# Side-chain swaps in a minibinder for an ApeI dehydratase-like protein

A lone tryptophan stands out in the binding site of this target, an ApeI dehydratase-like domain-containing protein from Morganellaceae. The site combines helical residues with a stretch of strand, and the binder is a 72-residue miniprotein.

Target sequence: MLPVEKTHSLTGPDALSVTLTIPPSLSWFEGHFDSQPVLPGVAQIEWAIYYAARYLNVNTAFSSLEQVKFLSPILPQDEVTLRLTWDAQLHKLQFRYHAFPSADAEPVLMSSGKIRLCP

Starting binder: SNEYEVSFTFSPSQREVMQELPPEIIRKLLEVILEAKRYPEEAFEMLEELSKNLPEDFTEEFRENLKEMISQ

Every complex here is a computed model, and every outcome a prediction drawn from it, not a measurement.

At the start, the binder's strand pairs with the target's backbone from Ser63 to Phe70, helped by its flanking loops. In the binder's second helix, Arg27 rests against target Trp28 and forms a salt bridge with target Glu46. Each step swaps binder residues in the reference, the best design so far.

## Step 1: Phe8Leu

Q: What happens when leucine replaces the phenylalanine in the binder's strand?

A: The swap is predicted to be neutral and is not kept. The backbone hydrogen bond to target Leu65 persists, while binder Met18 gains contact with target Phe62, and binder Leu30 with target Leu65. The ring appears dispensable.

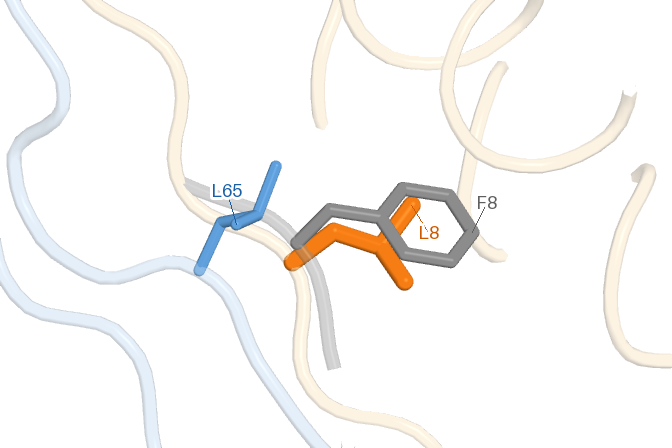
Phe8Leu beside target Leu65, with the old side chain gray, the new one orange and target residues blue. Each close-up shows one of several predicted models, with close polar atoms joined by dashes; the text goes by what most predictions agree on, which may be fewer bonds.

## Step 2: Glu31His

Q: How does histidine compare with glutamate in the second helix?

A: They are about level by the score, so the reference stands. Both lie against target Val42, a contact that seems not to need a negative charge.

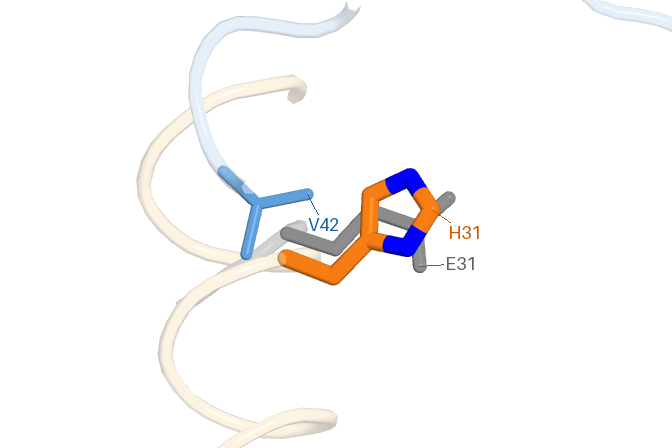
Glu31His beside target Val42.

## Step 3: Tyr4Val/Val6Trp

Q: What follows from shrinking loop residue 4 while enlarging strand residue 6?

A: A large predicted loss, and both swaps are dropped. Tyr4 packs against target Phe70 and hydrogen-bonds to its backbone, whereas Val4 only grazes target Val68. Trp6 keeps the backbone bonds to target Gln67 and Val68 and adds packing against target Leu65 and Val68. This step alone cannot divide the blame.

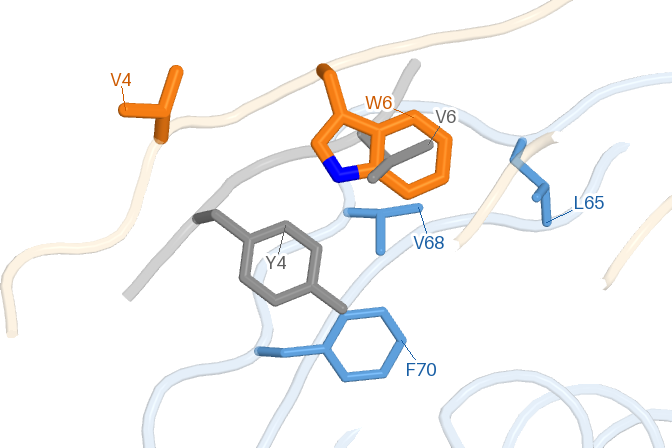
Tyr4Val/Val6Trp with target Leu65, Val68 and Phe70.

## Step 4: Ser7Gln

Q: How does a longer polar side chain fare in the strand?

A: It is predicted to bind worse, so serine stays. Gln7 retains the hydrogen bond to the backbone of target Gln67 and also reaches target Glu66. These contacts do not explain the loss.

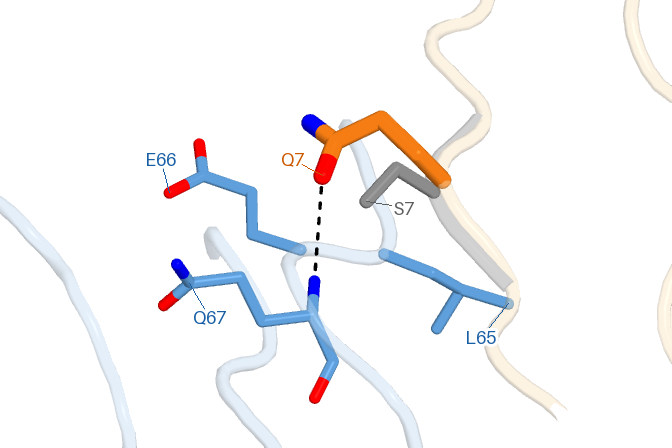
Ser7Gln with target Leu65, Glu66 and Gln67.

## Step 5: Phe8Gln

Q: What if strand position 8 becomes polar?

A: The design is far inferior by the score and is set aside. The backbone bond to target Leu65 survives, though binder Glu31 leaves target Val42. Since leucine is tolerated, position 8 probably needs hydrophobic bulk, perhaps to support the binder's fold.

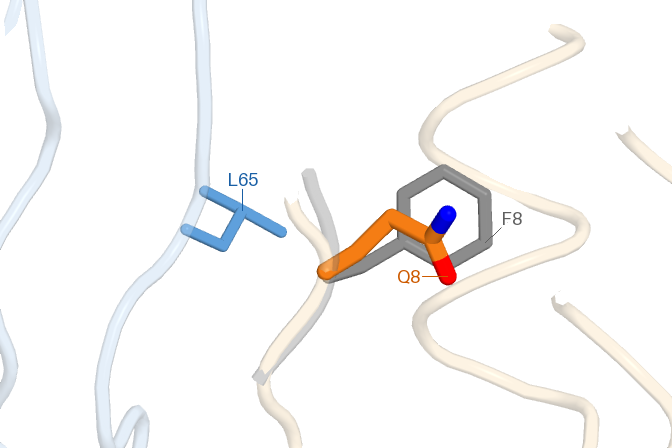
Phe8Gln beside target Leu65.

## Step 6: Glu5Tyr/Thr9Val

Q: What do tyrosine in the opening loop and valine in the strand do together?

A: They are predicted to be deleterious, and neither is kept. Glu5 touches target Gln67 and Lys69, but Tyr5 touches only the lysine. Val9, like threonine, meets target Ser64. Binder Leu30 gains target Leu65, and binder Glu31 loses target Val42. Removing an acid near a lysine may cost something, but neither swap is isolated.

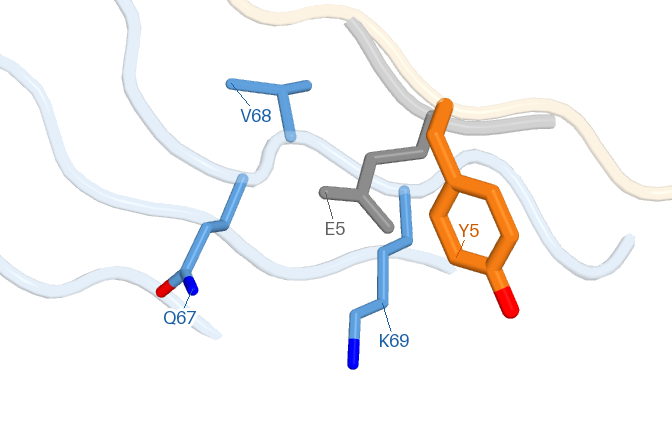
Glu5Tyr with target Gln67, Val68 and Lys69.

## Step 7: Ser7Asn/Phe8Leu

Q: How does the strand take asparagine and leucine side by side?

A: The pair is predicted to bind more weakly and is discarded. Hydrogen bonds to target Gln67 and Leu65 remain, while binder Met18 picks up target Phe62 and binder Leu30 picks up target Ile45. Phe8Leu alone is neutral, which points to asparagine as the likely cause.

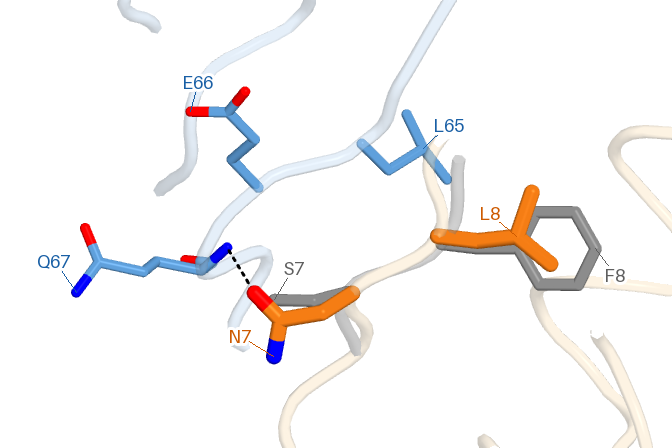
Ser7Asn/Phe8Leu with target Leu65, Glu66 and Gln67.

## Step 8: Ser7Tyr

Q: What does an aromatic ring do at strand position 7?

A: It brings a predicted loss, leaving the reference unchanged. Tyr7 lies against target Glu66 and Gln67 but gives up serine's hydrogen bond. Binder Tyr4 also loses its bond to target Phe70, and binder Glu5 its contact with target Gln67. All three replacements are larger than serine, suggesting that small size matters here.

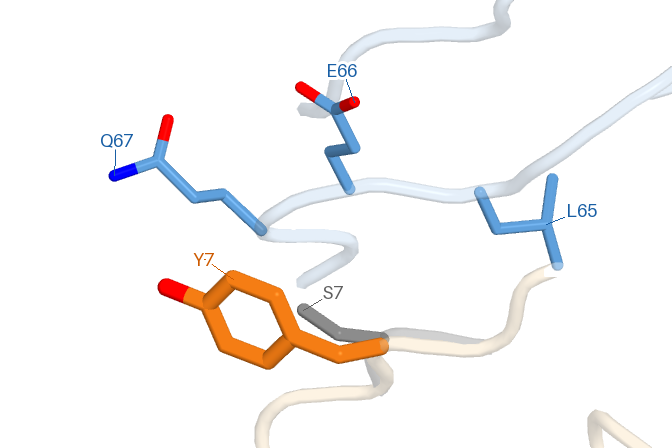
Ser7Tyr with target Leu65, Glu66 and Gln67.

## Step 9: Val6Trp

Q: How does tryptophan at strand position 6 fare on its own?

A: It is predicted to bind far worse, so valine stays. Trp6 again keeps the backbone bonds and meets target Leu65 and Val68. However, binder Glu3 loses target Leu71, and binder Tyr4 loses its hold on target Phe70. The bulky ring may displace the neighboring loop, and it could account for step 3 by itself.

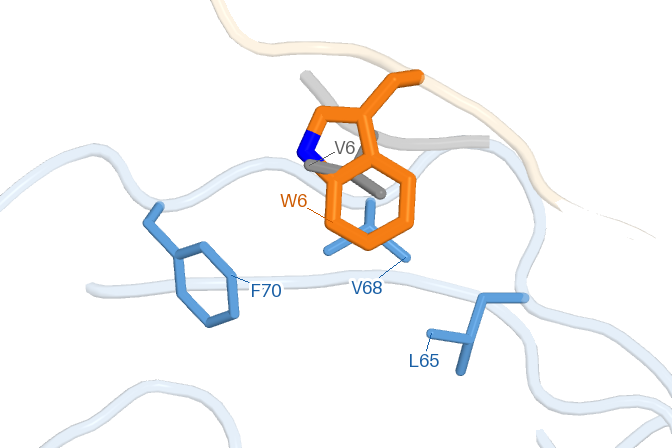
Val6Trp with target Leu65, Val68 and Phe70.

## Step 10: Asn2Gln

Q: What comes of lengthening an amide near the binder's N-terminus?

A: Predicted binding is about the same, and the reference holds. Either residue merely brushes target Phe70, so there is probably little at stake.

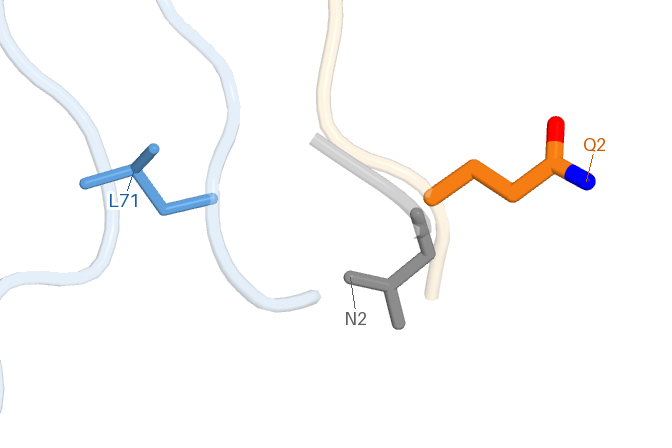
Asn2Gln beside target Leu71.

## Step 11: Arg15Val

Q: What happens when valine replaces arginine in the first helix?

A: The design is predicted to bind more tightly and becomes the reference. Val15 keeps arginine's contact with target Ser63, while binder Met18 gains target Phe62 and binder Leu30 gains target Leu65. Those additions also appear in neutral step 1, so the benefit may lie in a compact, uncharged side chain fitting this spot better than a long, flexible one.

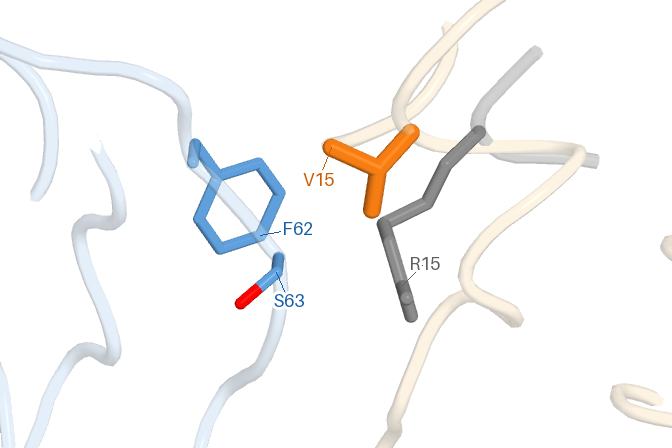
Arg15Val with target Phe62 and Ser63.

## Step 12: Leu30Tyr

Q: How does tyrosine serve at position 30 in the second helix?

A: It is predicted to be strongly deleterious and is dropped. Leu30 touches target Phe62 and Leu65, whereas Tyr30 touches target Val42 and Phe62. Binder Tyr39 gains target Phe33, but binder Phe10 stops packing against target Ser63 and binder Met18 leaves target Phe62. A large ring with a polar tip may crowd this hydrophobic patch.

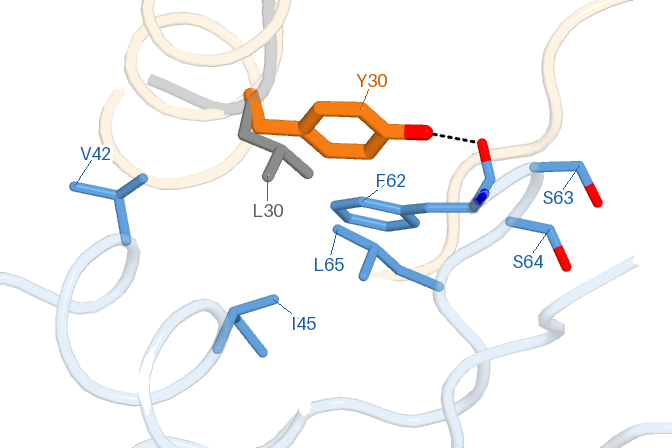
Leu30Tyr with target residues including Val42, Ile45, Phe62 and Leu65.

## Step 13: Glu3Trp/Val6Trp

Q: What results from tryptophans in both the opening loop and the strand?

A: The design is far inferior by the score, and neither swap carries forward. Trp3 keeps target Leu71 and adds target Lys69, while Trp6 behaves as before. Binder Tyr4 loses its bond to target Phe70, and binder Leu30 and Leu34 both lose target Leu65. Given step 9, Trp6 is the likely cause.

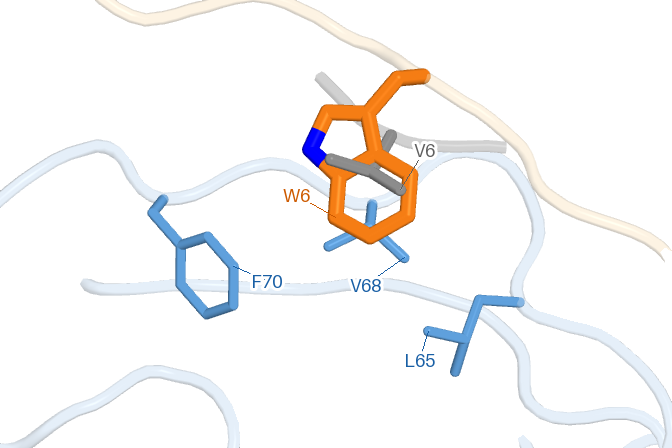
Val6Trp with target Leu65, Val68 and Phe70.

## Step 14: Leu30Ile

Q: What if the leucine at helix position 30 becomes its isomer, isoleucine?

A: This is a predicted gain and gives a new reference, with Val15 retained. Ile30 keeps target Phe62 and trades target Leu65 for Val42 and Ile45. Branching nearer the backbone may suit this hydrophobic surface without tyrosine's bulk. The gain comes even though binder Tyr4 loses its bond to target Phe70.

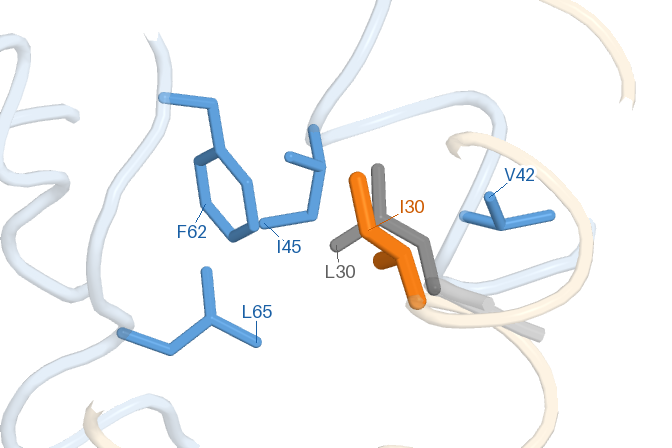
Leu30Ile with target Val42, Ile45, Phe62 and Leu65.

## Step 15: Glu5Trp/Phe8Tyr

Q: How do tryptophan in the loop and tyrosine in the strand fare together?

A: They are predicted to be neutral and are not adopted. Trp5 preserves the contacts with target Gln67 and Lys69, and Tyr8 the backbone bond to target Leu65, though binder Tyr4 slips off target Phe70. Unless the effects cancel, position 5 can do without its charge and position 8 accepts another mostly hydrophobic ring.

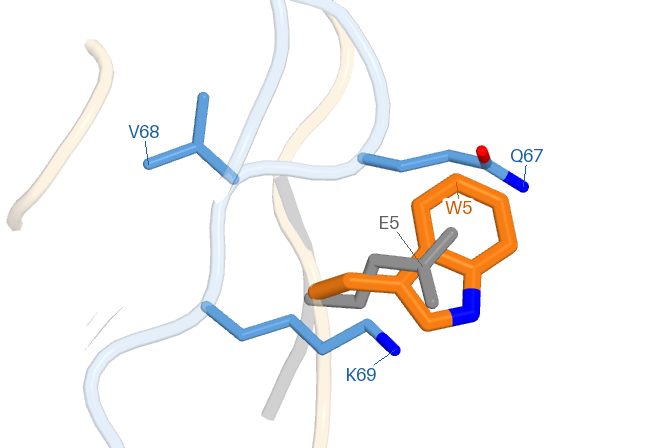
Glu5Trp with target Gln67, Val68 and Lys69.

## Step 16: Val15Ala

Q: What does alanine do at position 15 in the first helix?

A: It is predicted to bind far more weakly, so valine remains. Val15 rests on target Ser63, whereas Ala15 makes no lasting contact with the target and is probably too short. Binder Tyr4 regains its bond to target Phe70, which does not compensate.

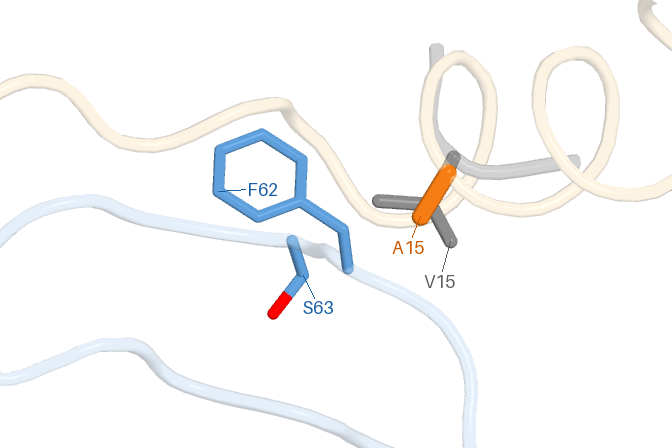
Val15Ala with target Phe62 and Ser63.

## Step 17: Tyr4Arg/Ile26Phe

Q: What comes of arginine in the opening loop with phenylalanine in the second helix?

A: The pair is superior by the score, and both are kept. Arg4 gives up tyrosine's packing against target Phe70 and only skims target Val68 and Lys69. Phe26 settles against target Phe62, which isoleucine hardly reaches. Binder Gln19 gains target Ala61, while binder Glu31 loses target Val42. Aromatic packing is a plausible reason, but neither swap is tested alone.

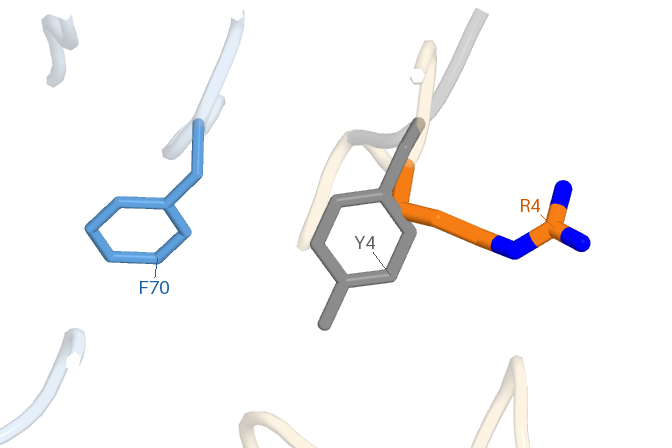
Tyr4Arg beside target Phe70.

## Tyr4Arg/Arg15Val/Ile26Phe/Leu30Ile

The best design overall carries these four swaps and is predicted to bind far better than the start, with a confidently modeled interface.

Final binder: SNEREVSFTFSPSQVEVMQELPPEIFRKLIEVILEAKRYPEEAFEMLEELSKNLPEDFTEEFRENLKEMISQ

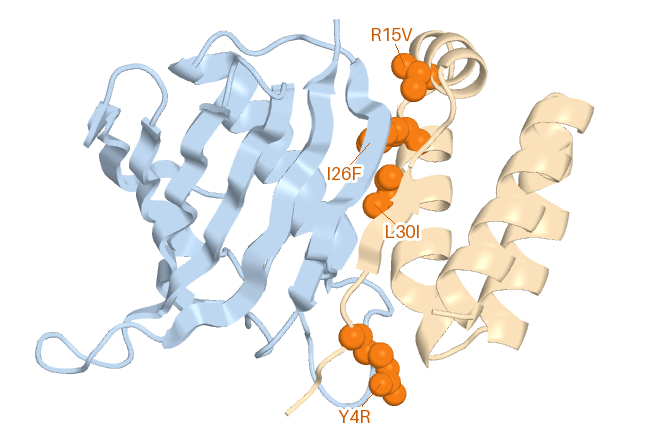
The final complex, with the target pale blue, the binder pale orange and the side chains that differ from the start as orange spheres.

## What this target wants

The predictions favor a binder that pairs with the target's strand through the backbones of residues 6, 8 and 10. Along that stretch they prefer compact valine at 6, small hydrogen-bonding serine at 7 and a sizable hydrophobic residue at 8.

They also favor nonpolar cover for target Phe62, supplied by binder Phe10, Met18, Phe26 and Ile30, although Phe26 is tested only alongside Arg4. Valine at binder position 15 suits target Ser63. Binder Arg27, salt-bridged to target Glu46, and binder Leu34, against target Gly41, Val42 and Phe70, also carry the interface but are never varied.

The predictions disfavor tryptophan at 6, larger residues at 7, glutamine at 8, alanine at 15 and tyrosine at 30. Added bulk often makes new contacts here while predicted binding worsens, so fit appears to matter more than size.